Scientist: The target is a DUF4440 domain-containing protein from Salegentibacter: MTGFYVENEKPKYSNPKRKKFDIKFNSDRSAYAKWNQYNLVDEKNKYYLSSESRLMQKKDDQWKIINVISFWDRVKPINPLEIESQFKD

The starting nanobody is: EVKLVESGGGLVQPGGSLRLSCAASGSTSDIIIMGWYRQTPGKQRDLVADILLDDFTFYGDSVKGRFTISRDNTKNTVYLQMNSLKPEDTAVYYCYGYDVRGRDYWGQGTQVTVSS

A model of the two together, with the target as the first chain:
């Protein structure tokens, strides 16, 4: 079993908002955990969305994370008020 | 079936410490996330801390640096060490679990009160 993860820098969180984890069950030994979160990057309340994924594998009756993927949408920061309106629907 | 039981809550003075425990029992091998939420009356439950398996932890901003989540690998127990407690930490603290099939599990909650 081999895996790696990329987690060099995480911005400080200021009350992160996260949808319920989206678990994709591939088999009895393989699953993904996915979620979106909003991350504070600047002190002026600028948030950036990241899409997070964790590949998990069950071995010897234990789940382990074997891969970490983070994609940051850094094209345009999101205003906190826009974040709240996106969760009204 | 998974059952979560919290313990360790109570009354403490500002600046004090408490350690919460949550014991998971039943079919626990598929629980991938355990953690703690807290709730004050009239408000939604807020994330305090969670841990994805044994390797990744997240903390709410208001507790980062003061609270530590950890897990006992031999007993299916998760702990929340709460240091430098403040009156605004007063809440009901709920143990939380989440499995690979997308099911949530909640404990019954334990009261933490920080007051002079």
């Amino acid at each position: 079993m081999t895996g790696f993860y990329v987690e060099n820098e995480k911005p400080k969180y200021s009350n992160p908002k996260r949808k319920k984890f989206d678990i994709k069950f591939n088999s009895d030994r393989s699953a993904y955990a996915k979620w979106n979160q909003y991350n504070l990057v600047d002190e002026k309340n600028k948030y950036y969305l990241s899409s997070e994924s964790r590949l998990m594998q069950k071995k010897d009756d234990q789940w382990k994370i074997i891969n970490v993927i983070s994609f940051w949408d850094r094209v345009k920061p999101i205003n906190p008020l826009e974040i709240e309106s996106q969760f009204k629907d | 079936e998974v059952k979560l039981v919290e313990s360790g809550g109570g009354l403490v003075q500002p600046g004090g410490s408490l350690r919460l425990s949550c014991a998971a029992s039943g079919s626990t091998s598929d629980i991938i996330i355990m953690g703690w939420y807290r709730q004050t009356p009239g408000k939604q439950r807020d994330l305090v801390a969670d841990i994805l398996l044994d390797d990744f932890t997240f903390y709410g901003d208001s507790v980062k640096g003061r609270f530590t989540i950890s897990r006992d690998n031999t007993k299916n127990t998760v702990y929340l060490q709460m240091n430098s407690l403040k009156p605004e930490d007063t809440a009901v603290y709920y143990c939380y679990g989440y499995d690979v099939r997308g099911r949530d599990y909640w404990g019954q909650g334990t009261q933490v009160t920080v007051s002079s």

Colleague: Every structure and binding outcome here comes from computation rather than experiment.

Scientist: Numbering sequentially along each chain, what do D to S at position 30 in the binder's CDR1 and Y to L at position 98 in CDR3 do?

Colleague: D30 forms a salt bridge with target K58 and a hydrogen bond with W63, while Y98 rests on target K20, F21 and I23. The pair is predicted to be harmful, so the starting design remains our reference. No reliable pose emerges. Losing either the charge or the ring could be responsible.

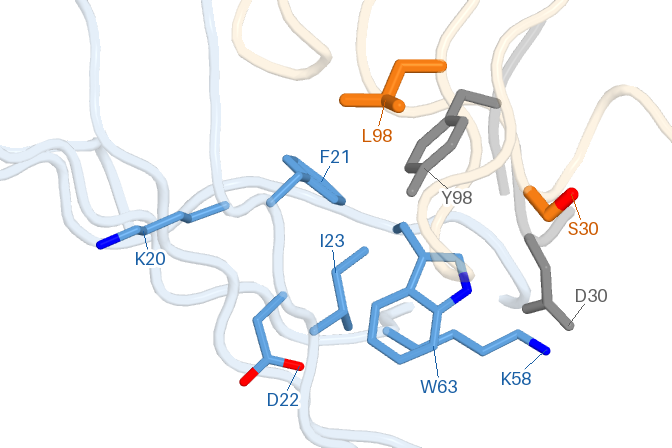
D to S at position 30 and Y to L at position 98 near target K58, W63, F21 and I23, with old side chains gray, new ones orange and target residues blue. Here and below, any dashes link polar atoms that lie close in one sampled model; the text goes by what most predictions agree on, which may be fewer bonds.

Scientist: In CDR2, what about L to A at position 52 with L to I at position 53?

Colleague: L52 lies against target W35 and R54, and L53 against target M56, W63, K64 and I65. This design is expected to be a weaker binder, with an uncertain placement. Alanine shortens one side chain and isoleucine branches earlier, so either might spoil the hydrophobic fit.

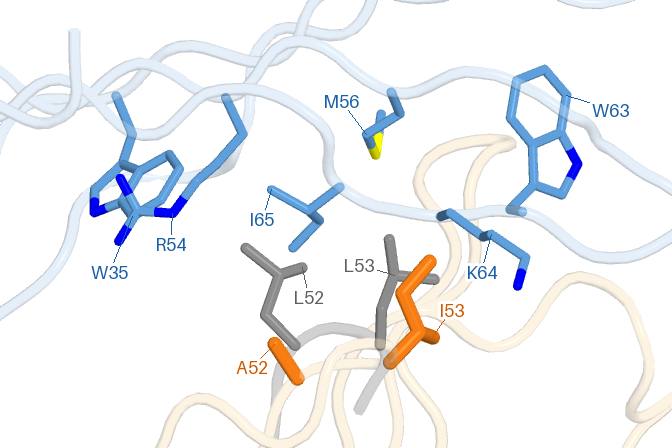
L to A at position 52 and L to I at position 53, near target W35, M56, W63 and I65.

Scientist: Suppose CDR3 gets V to W at position 100 and D to W at position 104.

Colleague: V100 touches target F25 and W63, and D104 pairs with target K20. The edits are computed to be unfavorable, leaving no trustworthy pose. Crowding or the lost acid could explain it.

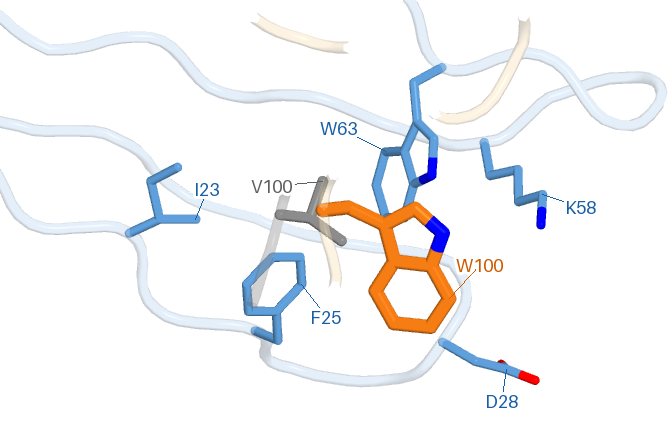
V to W at position 100, near target F25 and W63.

Scientist: And R to Y at position 101 with D to E at position 104?

Colleague: R101 leans on target F25 and makes a salt bridge with D28, while D104 makes one with target K20. This design is expected to be a much stronger binder and becomes the reference. The pose shifts. Y101 sits against F25, and E104 touches and hydrogen-bonds to target Y13. The binder's framework Y37 and Q44 gain contacts with target Y13 and K12, respectively. Ring packing and glutamate's longer reach may both contribute.

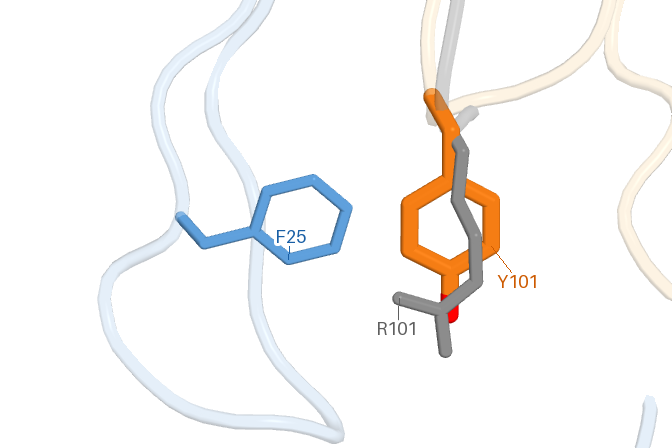
R to Y at position 101, beside target F25.

Scientist: From there, how does Y to V at position 101 fare?

Colleague: Y101 rests on target F25. The edit is predicted to be very harmful, with no dependable pose. Valine probably lacks the reach and broad face to cover that ring.

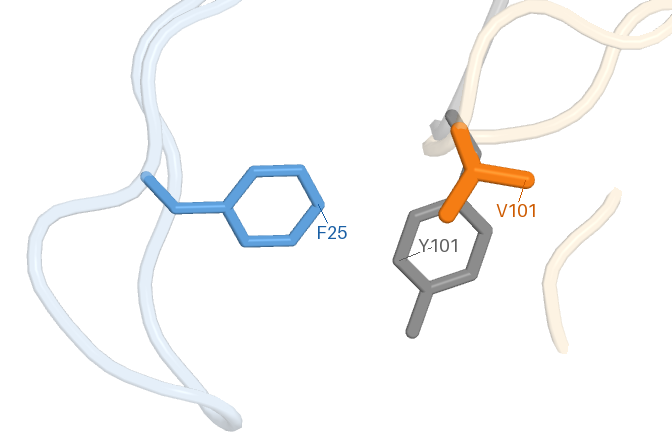
Y to V at position 101, beside target F25.

Scientist: What about L to W at position 53 and F to G at position 58?

Colleague: L53 now contacts target W63 and I65, while F58 lies along target K17, R18 and Q37. The combination is computed to be strongly unfavorable, and the binder has no clear placement. Tryptophan may crowd its site, while glycine removes a whole packing surface.

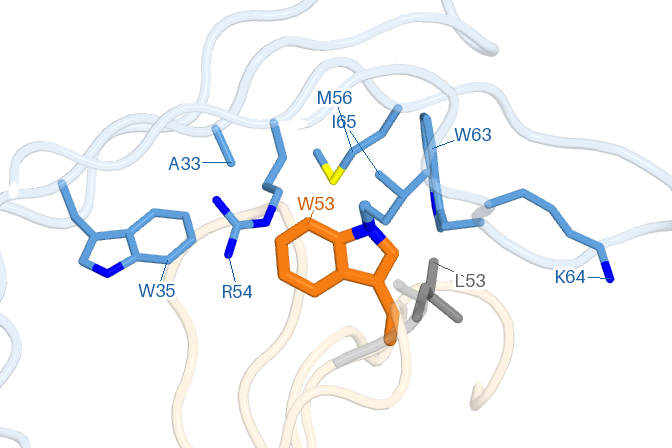
L to W at position 53, near target M56, W63 and I65.

Scientist: What does Y to N at position 96, at the base of CDR3, do?

Colleague: Y96 only grazes target Y13, yet the edit is predicted to be harmful. N96 makes no lasting contact, and the pose moves, with binder Y37 and Q44 both leaving Y13. The ring may support the surrounding framework surface.

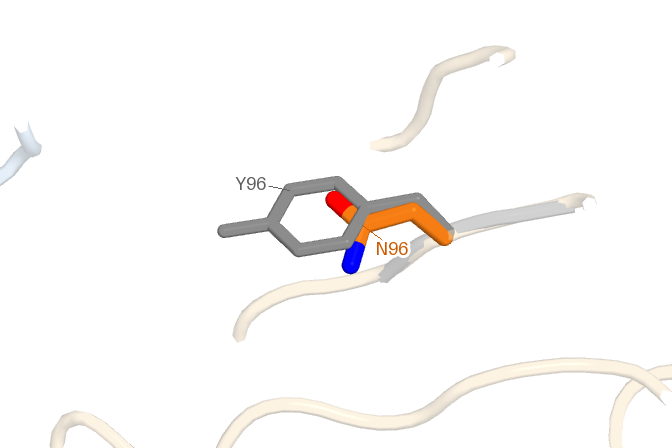
Y to N at position 96, with no target residue close enough to draw.

Scientist: And L to Y at position 52 alone?

Colleague: L52 fits against target F21 and W35. We expect a much weaker binder, and no convincing pose appears. A rigid, hydroxyl-tipped ring may not fit between those aromatics.

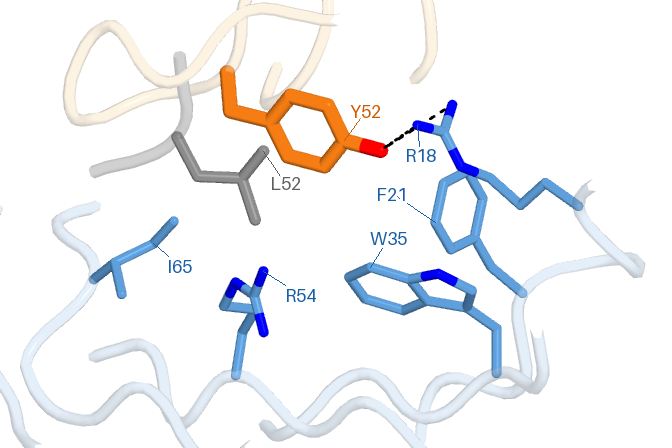
L to Y at position 52, near target F21 and W35.

Scientist: Take I to Y at position 32 with E to F at position 104.

Colleague: I32, in CDR1, touches target M56, and E104 hydrogen-bonds to target Y13. Together the edits are computed to be very unfavorable, leaving the pose unresolved. Phenylalanine cannot keep that bond, and tyrosine may be too bulky, but the effects can't be separated.

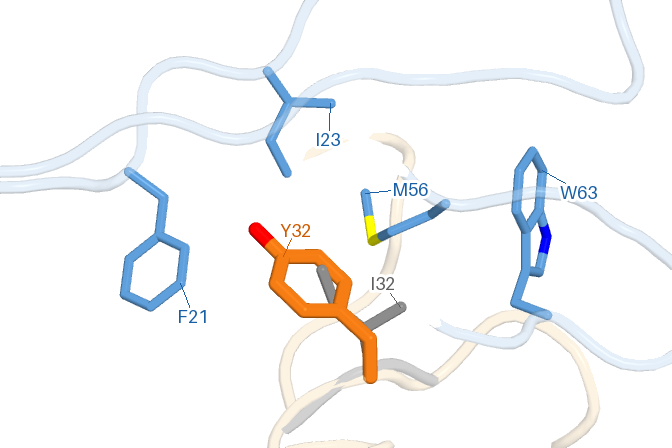
I to Y at position 32, near target I23, M56 and W63.

Scientist: In CDR2, how about D to E at position 55 and F to M at position 56?

Colleague: D55 has no persistent partner, while F56 contacts target W35, Q37 and E52. This design is expected to be a weaker binder. E55 still finds no steady partner, M56 turns to target R54, and binder D54 loses its salt bridge to that arginine. A flexible chain may replace the ring poorly, though the edit at 55 could also matter.

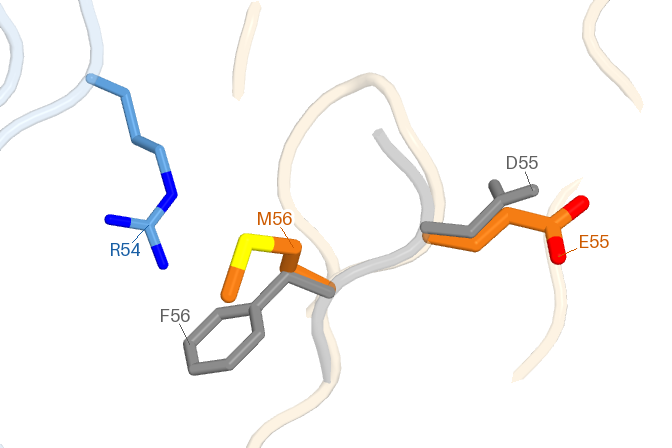
D to E at position 55 and F to M at position 56, with target R54.

Scientist: What if it is just F to Y at position 56?

Colleague: Starting from the same contacts with target W35, Q37 and E52, this edit is predicted to be helpful, and the reference now carries it. Y56 lies against Q37 and hydrogen-bonds to it. The likely advantage is keeping the ring while giving the target's amide a polar partner.

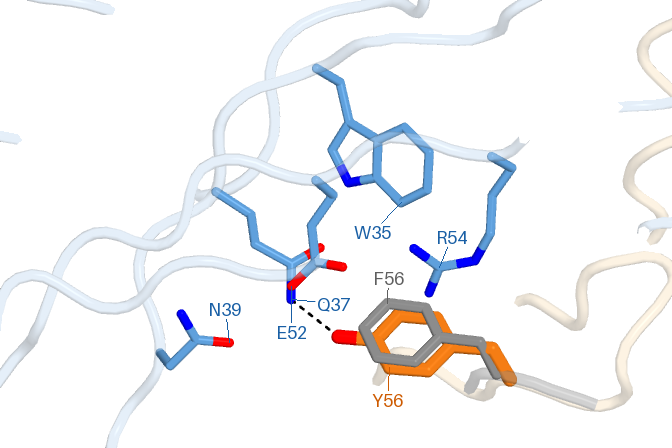
F to Y at position 56, near target W35, Q37 and E52.

Scientist: And Y to L at position 98 by itself?

Colleague: Y98 covers target F21 and I23. The edit is predicted to be harmless, with no real gain, so we keep tyrosine. L98 retains F21, and binder I32 picks up I23, perhaps compensating. That casts suspicion on the edit at 30 in the earlier pairing, although the reference has changed since.

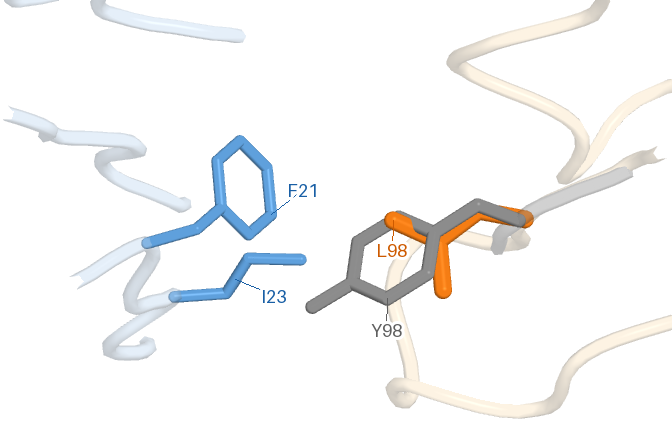
Y to L at position 98, beside target F21 and I23.

Scientist: What comes of D to Y at position 50 in CDR2?

Colleague: D50 forms a salt bridge with target R18. Tyrosine is computed to be highly unfavorable and gives no credible pose. It probably costs the charge pairing while adding bulk.

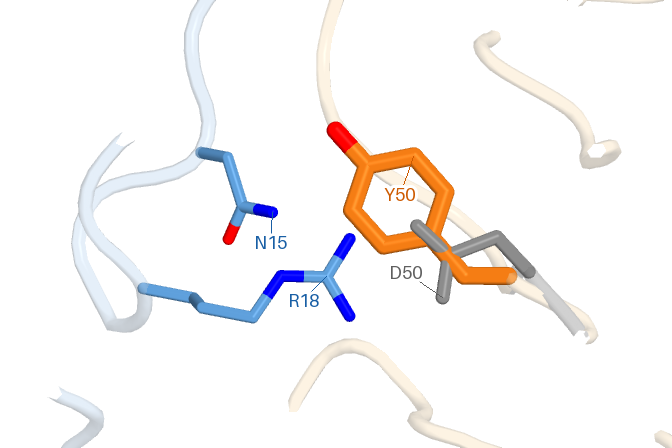
D to Y at position 50, near target N15 and R18.

Scientist: How about D to T at position 30 with D to H at position 54?

Colleague: D30 engages target K58 and W63, while D54 pairs with target R54 and touches I65. The design is expected to be a far weaker binder, with its position in doubt. Both edits remove an acid facing a positive charge, so either could be costly.

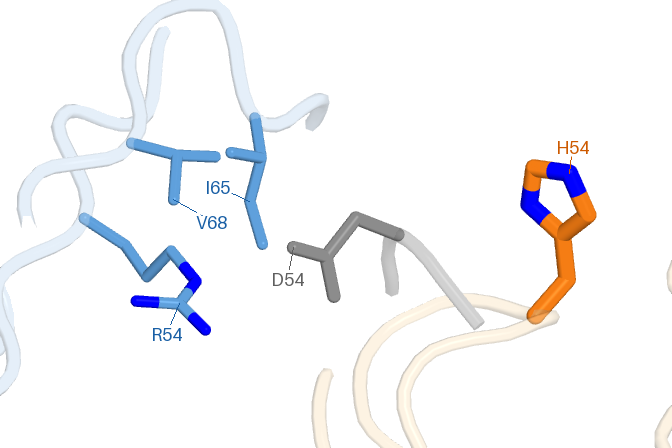
D to H at position 54, near target R54, I65 and V68.

Scientist: And L to G at position 53 with V to L at position 100?

Colleague: Both residues touch target W63, with L53 also reaching I65 and V100 reaching F25. The pair is predicted to be very harmful, and no firm pose results. Glycine may leave a gap, or leucine may overfill the space at 100.

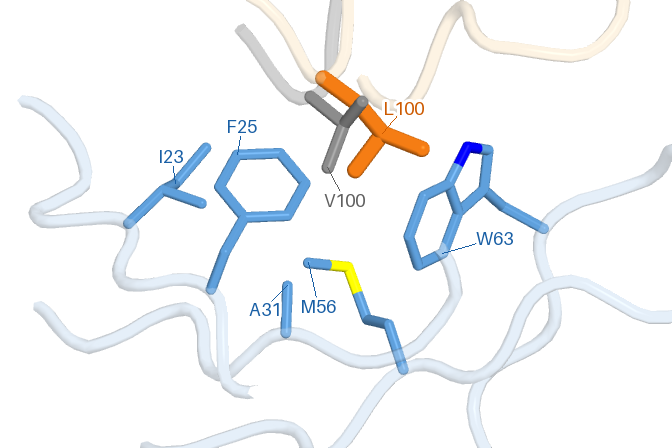
V to L at position 100, near target I23, F25 and W63.

Scientist: Consider L to F at position 53 with D to S at position 99.

Colleague: L53 rests on target W63 and I65, and D99 just brushes target I23. This design is computed to be unfavorable. S99 remains peripheral, while F53 adds target M56 and K64 to its contacts. However, binder L52 loses target F21 and R54, so the larger ring may be displacing its neighbor. An effect of serine can't be excluded.

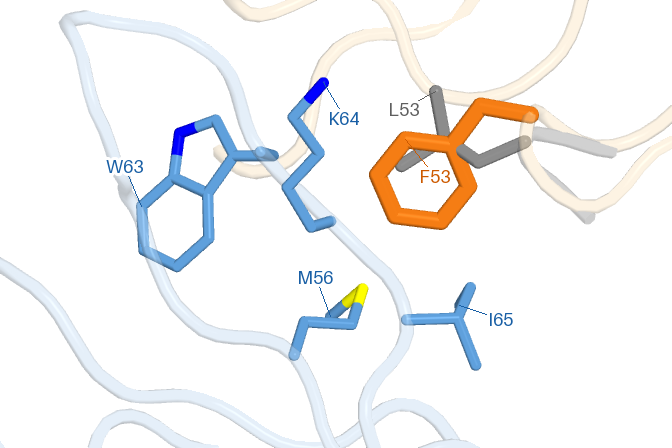
L to F at position 53, near target M56, W63, K64 and I65.

Scientist: What about S to R at position 29 and D to T at position 50?

Colleague: S29, in CDR1, touches target D61, and D50 pairs with target R18. We expect a much weaker binder, without a reliable pose. Threonine is compact, so the missing charge may matter at 50 even without added bulk, though arginine at 29 could share the blame.

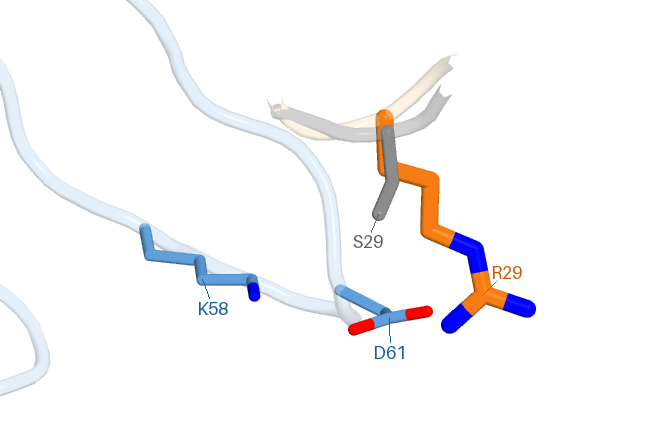
S to R at position 29, near target K58 and D61.

Scientist: How do Y to L at position 56 and F to L at position 58 fare?

Colleague: Y56 hydrogen-bonds to target Q37, and F58 spans target K17, R18 and Q37. The edits are computed to be strongly unfavorable. L56 hardly reaches the target, L58 sits on target P16 and R18, and the pose shifts, pulling binder Y37 and Q44 off target Y13. Leucines seem unable to replace these flat rings.

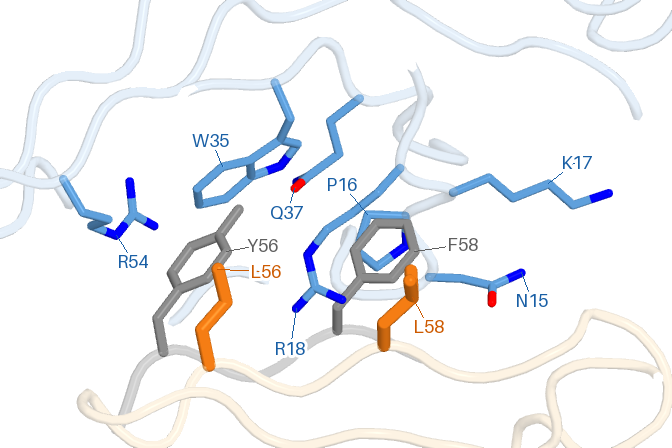
Y to L at position 56 and F to L at position 58, near target R18, W35 and Q37.

Scientist: And I to M at position 33 in CDR1 with G to S at position 102 in CDR3?

Colleague: I33 contacts target F21, while G102 has no consistent partner. The pair is predicted to be helpful and is carried into the reference. M33 stays on F21, and S102 skims target I23. Methionine might mold to the ring better, or serine might steady the loop, but the contacts don't clearly explain the gain.

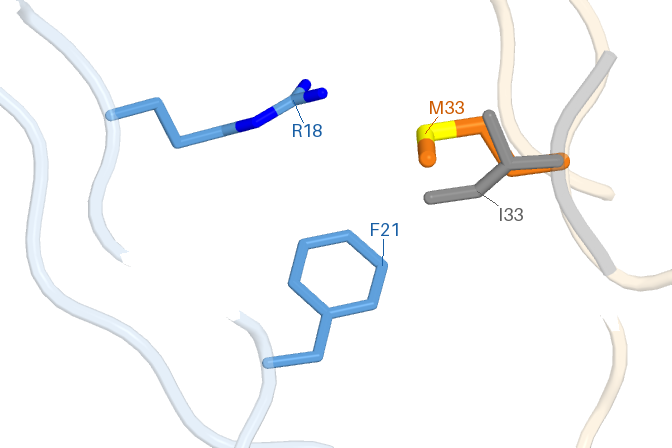
I to M at position 33, near target R18 and F21.

Scientist: Which design is best overall?

Colleague: That one, which combines M33, Y56, Y101, S102 and E104. It is expected to be a much stronger binder than the start, with moderate confidence in the modelled interface. Its sequence is: EVKLVESGGGLVQPGGSLRLSCAASGSTSDIIMMGWYRQTPGKQRDLVADILLDDYTFYGDSVKGRFTISRDNTKNTVYLQMNSLKPEDTAVYYCYGYDVYSREYWGQGTQVTVSS

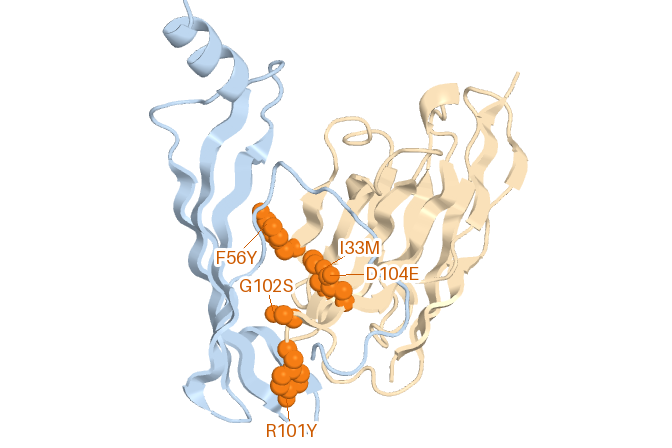
The final complex, with the target pale blue, the binder pale orange and side chains that differ from the start as orange spheres.

Scientist: So what does this target want from a binder?

Colleague: The predictions favor closely fitted hydrophobic side chains at binder positions 32, 33, 52, 53, 98 and 100, covering target F21, I23, F25, W35, M56, W63 and I65. They also favor rings at 56, 58 and 101, with Y56 bonding to target Q37 and Y101 resting on target F25.

Around these, binder D30, D50 and D54 pair with target K58, R18 and R54, respectively. E104 and framework Y37, Q44, R45, L47 and W106 hold the target's P11 to N15 stretch, perhaps supported by binder Y96.

The predictions argue against removing those acids, trading the rings at 56, 58, 96 or 101 for smaller side chains, or putting rings in place of L52 and L53, while position 98 tolerates leucine. The evidence is clearest at 50, 52, 56, 96, 98 and 101, where single edits isolate the effect.